# Substitutions in a minibinder against a bacterial methyltransferase

The target, bacterial malonyl-[acyl-carrier protein] O-methyltransferase: MSNGWDESASAWIADMGERGDYGREFVLDAPMMDRVRAKEFEVALDVGCGEGRFCRMMRGCGIQTVGIDPTAALIEHARRRDPEGDYRVGQAEALDFPDQTFDLVVSYLTLIDIPDVARAIAEMARVMRPGGTLLIANLGSFNTAAVNGGWTPGGDGEKRFCIDHYLTERPEWVSWRGIRIQNWHRPLSRYMSLLLEQNLNLRHFSEPEPVGADAATAERYRRVPWFMMMEWEKPKA

The starting 70-residue minibinder: TFEEALEKLLKRFELQMKSFEEIVEEAEEHGQYNPDGFENQFENILKDFEKQFERILKRYESSDKFKELE

Computed backbone of the complex, before any changes:
């Protein structure tokens, strides 16, 4: 069953370049790395690591990092770019690791790609050490609920962000620059319920803004945020 | 007048198209391009313009015709 990632891998690698796309470079990387640096993590898993960009960033902090992604072409590229890194083909729904292996588990724009998100979240929680951290960046649910691309001009030229069917989980195909993949809309309550069911404690929730954006861009994302970030902690034994 | 109503409609359409172009440019820049969704938006803008233009034509046609019948 294709979600478009095998067919899109080459185009996605080209679009990401060395620094990532706009959202990664200018919105998410700084606050995500702030959370990574907030503790002295020893061993991390990057679930849905793609071509390994965030793994390389975490390894740059001295963290022993394993990256997994179901797309073999992305993993092959990650290994070429970082031969000393540990990159494996695998699925979030069935993580091939023992319980309580990692003190940091990262899901960086990955949950929206996963059909069985409940199983994936359960697996992420399972492989966390007691006292460990699950760090998530995802498209915000108001963003994934968008209709017709979201931002829509009104009669006076005023832009409004249009959403509909917010409580209905659904897959949607998205495409840009030769990329065509399946993403999921899920209401925020769905993610929160699944994470609470894992007996995890929420430590951080934010909807980050672009760093250094001009006034118009900053205002746009203050009106409707693009992403959400969450940090969950597994209780100590 | 017809001319005043048409001028307002054209200005509204102009503003909508400028805003639509800005939306598309920013979406491309940020990797948020949605071609099917944006095609639907463009079609809706055109349909709204056509409907409003027809309403203006009927307003002034009907007004003139009804006054002549009285």
């Amino acid at each position: 069953m294709s979600n478009g990632w095998d067919e899109s891998a080459s185009a996605w690698i080209a679009d990401m370049g060395e620094r990532g796309d706009y959202g990664r470079e200018f919105v998410l990387d700084a606050p995500m790395m702030d959370r990574v640096r907030a503790k002295e993590f020893e061993v991390a898993l990057d679930v849905g690591c793609g071509e390994g960009r965030f793994c390389r960033m975490m390894r740059g902090c001295g963290i022993q990092t394993v990256g997994i992604d179901p797309t073999a072409a992305l993993i092959e590229h990650a290994r070429r770019r970082d031969p000393e890194g540990d990159y494996r083909v695998g699925q979030a729904e069935a993580l091939d690791f023992p319980d309580q292996t990692f003190d940091l588990v990262v899901s960086y724009l990955t949950l929206i790609d996963i059909p069985d998100v409940a199983r994936a979240i359960a697996e992420m929680a399972r492989v966390m050490r007691p006292g460990g951290t699950l760090l998530i960046a995802n498209l915000g649910s108001f963003n994934t609920a968008a209709v017709n691309g979201g931002w829509t001009p009104g009669g006076d030229g005023e832009k409004r962000f249009c959403i509909d069917h917010y409580l209905t989980e659904r897959p949607e195909w998205v495409s840009w620059r030769g990329i065509r993949i399946q993403n999921w809309h899920r209401p925020l309550s769905r993610y929160m319920s699944l994470l609470l069911e894992q007996n995890l404690n929420l430590r951080h929730f934010s909807e980050p803004e672009p760093v250094g954006a001009d006034a118009a861009t900053a205002e746009r994302y203050r009106r409707v945020p693009w992403f959400m970030m969450m940090e969950w902690e597994k209780p100590k034994a | 007048t017809f001319e005043e109503a048409l001028e307002k409609l054209l200005k509204r359409f102009e503003l909508q198209m400028k805003s639509f172009e800005e939306i598309v440019e920013e979406a491309e820049e940020h990797g948020q391009y949605n071609p099917d969704g944006f095609e639907n938006q463009f079609e809706n803008i055109l349909k709204d313009f056509e409907k409003q233009f027809e309403r203006i034509l009927k307003r002034y046609e009907s007004s003139d015709k009804f006054k002549e019948l009285e």

The binder's first helix ran along target residues Trp151 to Lys159 and reached the target's helical Arg220 and Tyr221. Its connecting loop and second helix met target Trp226, Gly149 and Asn148.

All structures and effects on binding were computed, not measured. Each candidate was built from, and compared with, the best design so far, called the parent sequence.

## 1. p.Leu15Ser/p.Glu22Pro/p.Glu28Arg

In the first helix, Leu15 lay against target Asp156, Glu22 formed a salt bridge with target Lys159, and the Glu28 backbone hydrogen-bonded to target Arg177. The candidate scored far below the parent sequence and gave no reliable complex. Proline may have both distorted the helix and removed the charge pair.

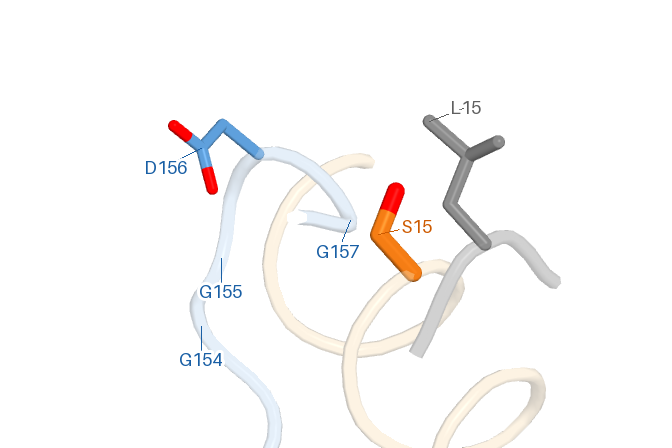
The p.Leu15Ser change near target Gly154 to Gly157, with the old side chain gray, the new one orange and the target blue. These views use one predicted model apiece and draw its polar contacts as dashes; only those that persist from model to model count as bonds in the text.

## 2. p.Glu22Asp/p.Glu29Asn/p.Asn34Leu

Glu22 paired with target Lys159, Glu29 grazed target Arg177, and loop residue Asn34 rested on target Gly149. Predicted affinity decreased sharply, leaving the binding mode uncertain. Aspartate kept the negative charge but may have been too short for the lysine.

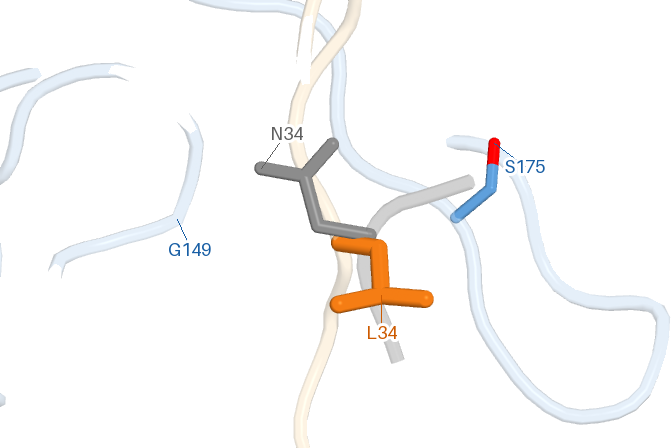
The p.Asn34Leu change beside target Gly149 and Ser175.

## 3. p.Ile23Val/p.Glu28Arg/p.Gly37His

Ile23 nestled against target Trp151, Thr152, Pro153 and Lys159. Glu28 bonded to target Arg177, while Gly37, in the second helix, skimmed target Asn148 and Gly149. This candidate underperformed severely in silico, with no dependable placement. Valine possibly underfilled isoleucine's niche, or histidine crowded the target loop.

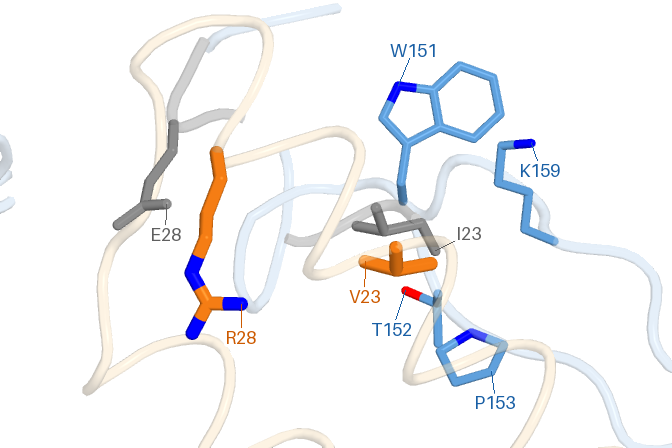
The p.Ile23Val/p.Glu28Arg changes, with target Trp151, Thr152, Pro153 and Lys159.

## 4. p.Glu22Asp/p.Ile23Met/p.Gln32Leu

Glu22 and Ile23 both contacted target Lys159, and loop residue Gln32 hydrogen-bonded to target Tyr221 beside Trp226. The changes were expected to reduce affinity greatly, and no convincing complex emerged. Leucine could not supply that hydrogen bond, although either helix change might also have contributed.

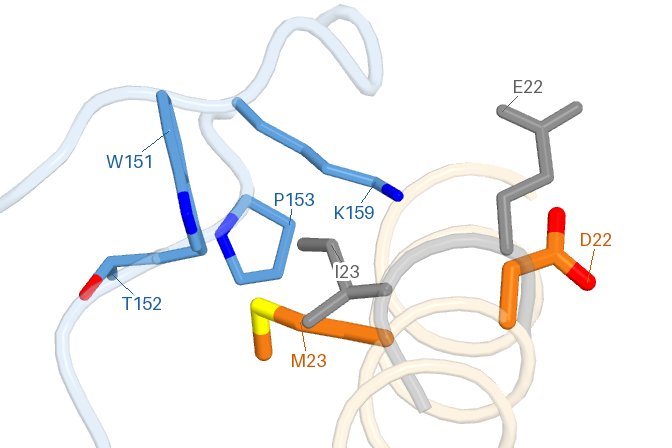
The p.Ile23Met/p.Glu22Asp changes near target Trp151 to Pro153 and Lys159.

## 5. p.Leu15Glu/p.Glu22Val/p.Glu26Ser

Leu15 touched target Asp156, while Glu22 and Glu26 formed salt bridges with target Lys159 and Arg220, respectively. The candidate was predicted to bind much more weakly, in no clear orientation. Removing two charge partners while placing an acid near an aspartate offered a plausible explanation.

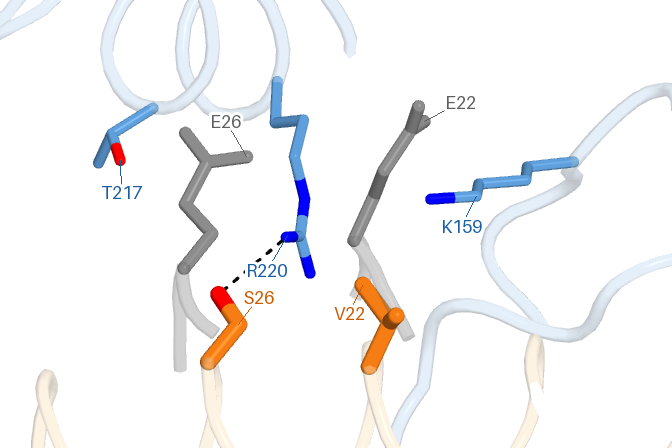
The p.Glu26Ser/p.Glu22Val changes, with target Lys159, Thr217 and Arg220.

## 6. p.Gln16Ile/p.Glu28Asp/p.His30Asp

Gln16 covered target Gly154 and Gly155, and Glu28 bonded to target Arg177. His30, ending the first helix, sat among target Tyr22, Tyr221 and Trp226, hydrogen-bonding to Tyr221. Predicted affinity was essentially unchanged.

Ile16 met target Pro153 and Gly155, and binder Phe20 also reached Pro153. Asp28 lost the backbone bond. Asp30 left target Tyr22 but kept the Tyr221 bond and paired with Arg220, so gains and losses may have cancelled.

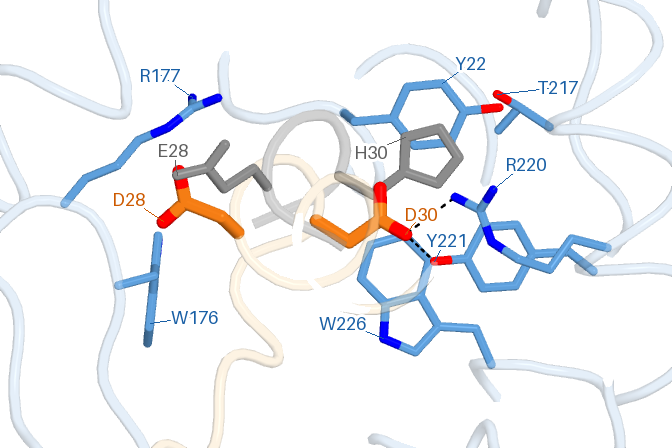
The p.His30Asp/p.Glu28Asp changes, with target residues including Arg177, Arg220 and Tyr221.

## 7. p.Leu15Glu/p.Glu29Asp/p.Gly37Arg

Leu15 leaned on target Asp156, Glu29 brushed target Arg177, and Gly37 lay near target Asn148 and Gly149. The candidate fell far below the parent sequence in silico and could not be placed reliably. Charge repulsion at position 15 or bulk at position 37 could have been responsible.

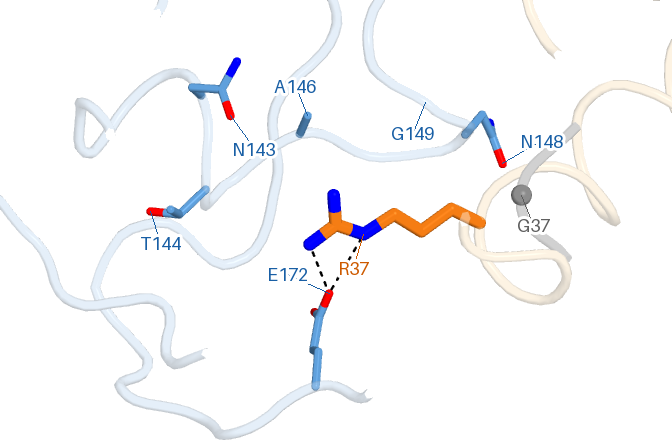
The p.Gly37Arg change, with target residues including Asn148 and Gly149.

## 8. p.Gln16Met/p.Pro35Glu

Gln16 lay over target Gly154 and Gly155, while Pro35, starting the second helix, hardly reached target Ser175. The pair was expected to enhance affinity, and this candidate became the parent sequence.

Met16 rested on target Gly155, Glu35 hydrogen-bonded to target Ser175, and binder Tyr33 gained contact with target Trp176. A firmer hold on that target strand probably helped, although neither change was tested alone.

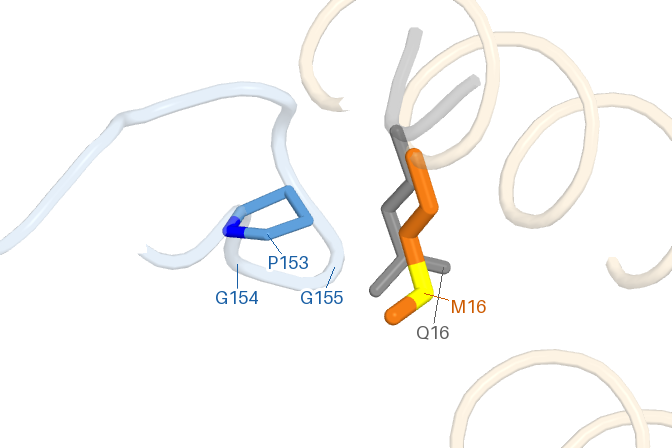
The p.Gln16Met change beside target Pro153, Gly154 and Gly155.

## 9. p.Glu28Lys/p.Gln32Glu/p.Asn34Ser

Glu28 and Gln32 hydrogen-bonded to target Arg177 and Tyr221, respectively, and Asn34 touched target Gly149. Predicted affinity dropped steeply.

Both hydrogen bonds survived, and Glu32 added a salt bridge to target Arg220, but Ser34 made only glancing contact. Binder Glu22, Glu26 and Tyr33 lost their packing against target Lys159, Arg220 and Trp176, respectively. These losses, or placing Lys28 near an arginine, may have outweighed the new bridge.

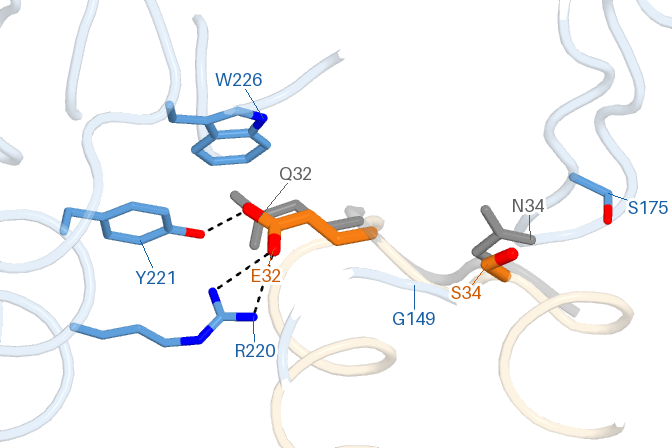
The p.Gln32Glu/p.Asn34Ser changes, with target Gly149, Ser175, Arg220, Tyr221 and Trp226.

## 10. p.His30Arg/p.Tyr33Arg

His30 contacted target Tyr22 and hydrogen-bonded to target Tyr221, while loop residue Tyr33 lay against target Trp176. The candidate underperformed the parent sequence in silico.

Arg33 kept the tryptophan contact, though binder Phe38 left target Gly149. Arg30 exchanged the Tyr221 bond for one to target Thr217 and approached target Arg220, where like charges probably repelled.

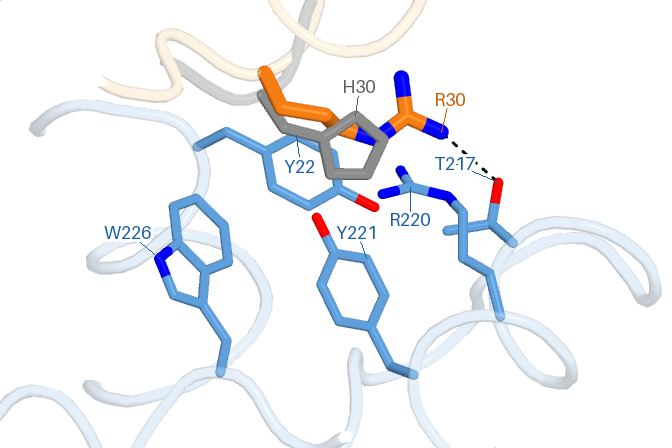
The p.His30Arg change among target Tyr22, Thr217, Arg220, Tyr221 and Trp226.

## 11. p.Glu29Lys/p.Asn40Gln

Glu29 only grazed target Tyr22, and Asn40, in the second helix, hydrogen-bonded to target Asn148. The candidate scored level with the parent sequence, which was retained.

Lys29 remained peripheral, and Gln40 touched Asn148 without the bond. New contacts, including a backbone bond between binder Glu35 and target Ser175, may have compensated.

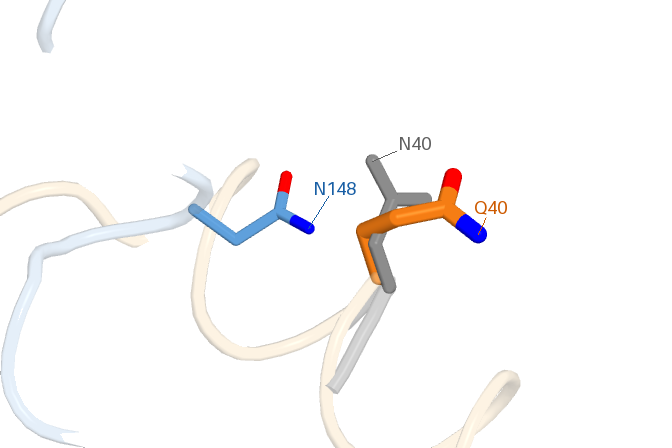
The p.Asn40Gln change beside target Asn148.

## 12. p.His30Arg/p.Gln32Glu

His30 and Gln32 each hydrogen-bonded to target Tyr221. With both replaced, the binder was predicted to bind more weakly.

Glu32 kept its bond and paired with target Arg220, but Arg30 again abandoned Tyr221 and approached that arginine. The resemblance to candidate 10 suggested that Arg30 was the liability.

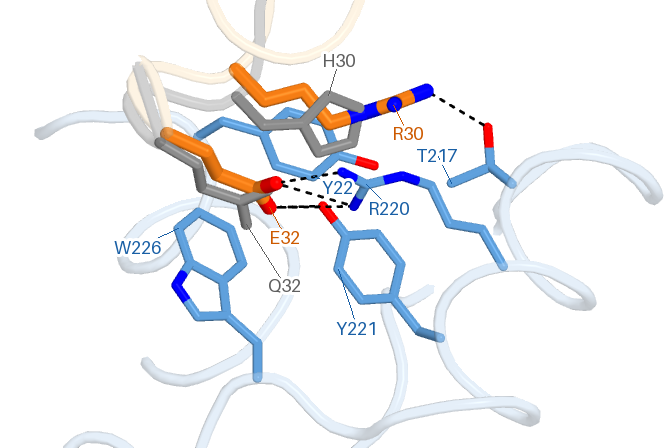
The p.His30Arg/p.Gln32Glu changes, with target residues including Arg220 and Tyr221.

## 13. p.Glu22Asp/p.Ile23Leu/p.Asn40Asp

Glu22 paired with target Lys159, Ile23 fitted against target Trp151 to Pro153, and Asn40 bonded to target Asn148. A large loss of affinity was predicted, without a credible binding mode. Though chemically conservative, the changes altered reach, branching and charge, any of which might have mattered.

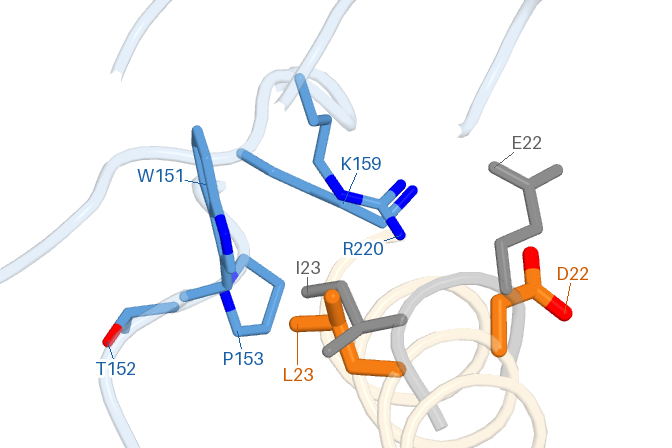
The p.Ile23Leu/p.Glu22Asp changes, with target Trp151 to Pro153, Lys159 and Arg220.

## 14. p.Arg12Lys/p.Glu35Gly/p.Asn44Tyr

Arg12, in the first helix, touched target Gly155. Glu35 hydrogen-bonded to target Ser175, and Asn44, in the second helix, brushed target Asn148. The candidate scored far below the parent sequence.

Lys12 preserved its contact, Tyr44 made no lasting one, and Gly35 lost the hydrogen bond. That loss, together with glycine's flexibility, may have loosened the start of the second helix.

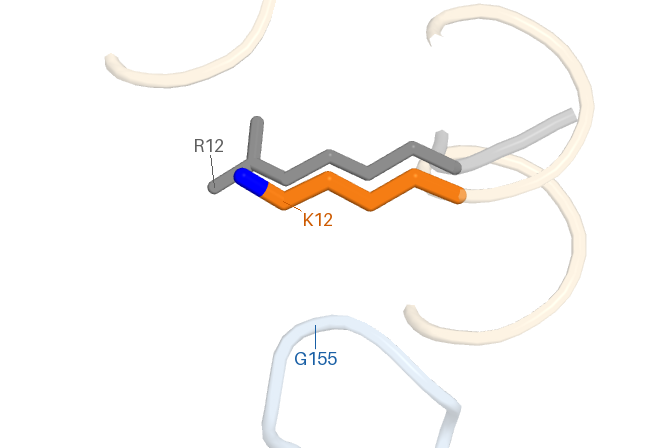
The p.Arg12Lys change beside target Gly155.

## 15. p.Phe20Leu/p.Gln32Glu/p.Tyr33Arg

Phe20, in the first helix, scarcely met target Pro153. Gln32 contacted target Tyr221 and Trp226, and Tyr33 rested on target Trp176. Predicted affinity increased, and all three changes passed into the parent sequence.

Leu20 settled onto Pro153 as binder Ile23 withdrew from it. Glu32 kept the Tyr221 bond and bridged to target Arg220. Arg33 reached target Leu139, Val174 and Trp176 and hydrogen-bonded to Asn183, despite the nearby positive charge of target Arg24. Both loop changes had appeared in poorer candidates, so their value apparently depended on context, perhaps including retention of His30.

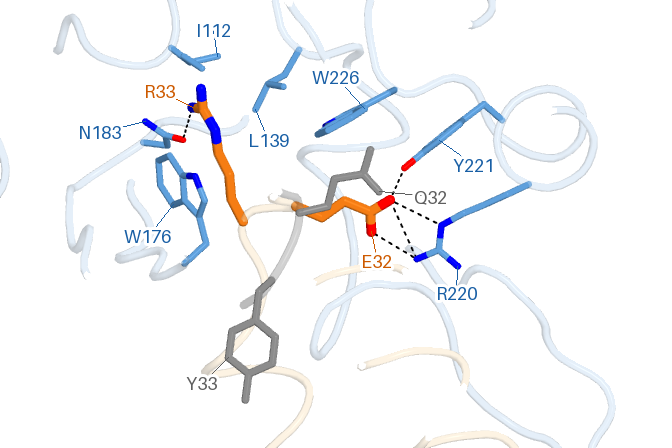
The p.Tyr33Arg/p.Gln32Glu changes, with the old binder overlaid on the new pose and target residues including Trp176, Asn183 and Arg220.

## 16. p.Ser19Ala/p.Asn34Ala/p.Phe53Leu

Ser19, in the first helix, hydrogen-bonded to the backbone of target Gly157. Asn34 touched target Gly149 and shared a backbone bond with target Ser175. Phe53, in the second helix, had no persistent target contact. The candidate outperformed the parent sequence in silico and replaced it.

Ala19 lay against target Gly157 and Lys159 without the hydrogen bond, Ala34 only skimmed the target, and Leu53 stayed off the interface. The contacts did not explain the gain, though Ala19 may have stabilized its helix.

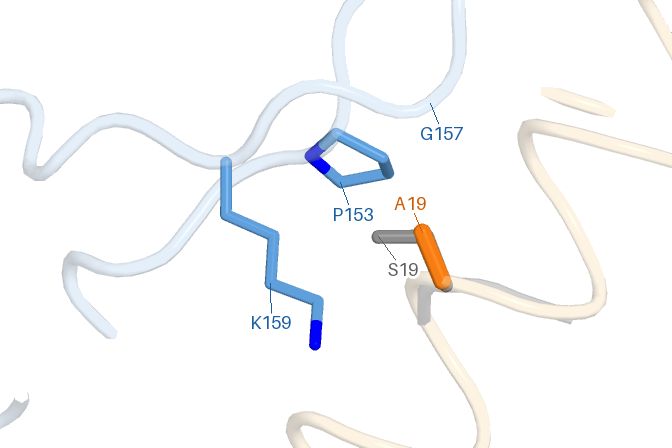
The p.Ser19Ala change near target Pro153, Gly157 and Lys159.

## The resulting design and its interface

Candidate 16 was the best overall, combining the changes from candidates 8, 15 and 16. It scored far above the starting design, with a confidently predicted interface.

Its sequence: TFEEALEKLLKRFELMMKALEEIVEEAEEHGERAEDGFENQFENILKDFEKQLERILKRYESSDKFKELE

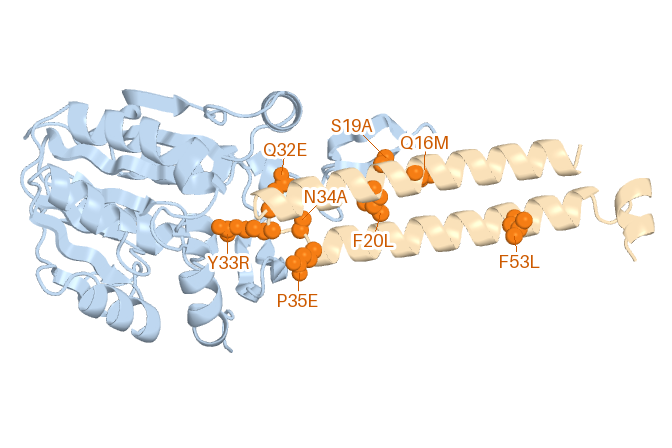
The final complex, with the target pale blue, the binder pale orange and side chains differing from the start as orange spheres.

Because changes always came in groups, preferences at individual positions remained inferences. Along target Trp151 to Lys159, the predictions favored a largely nonpolar binder face of Leu15, Met16, Ala19, Leu20 and Ile23, with Glu22 reaching the lysine. Every candidate altering position 15, 22 or 23 fared far worse, even with similar side chains.

Around target Arg220 and Tyr221, they favored acidic binder residues at 26 and 32 and a hydrogen-bonding partner for the tyrosine at 30, where histidine was retained and aspartate appeared tolerable. Along target Val174 to Arg177, they favored the long Arg33 and the hydrogen-bonding Glu35, while binder Asn40 and Gln41 supplied polar partners for target Asn148. The predictions argued against positive charge at binder positions 28 and 30, glycine at 35 and bulky side chains at 37.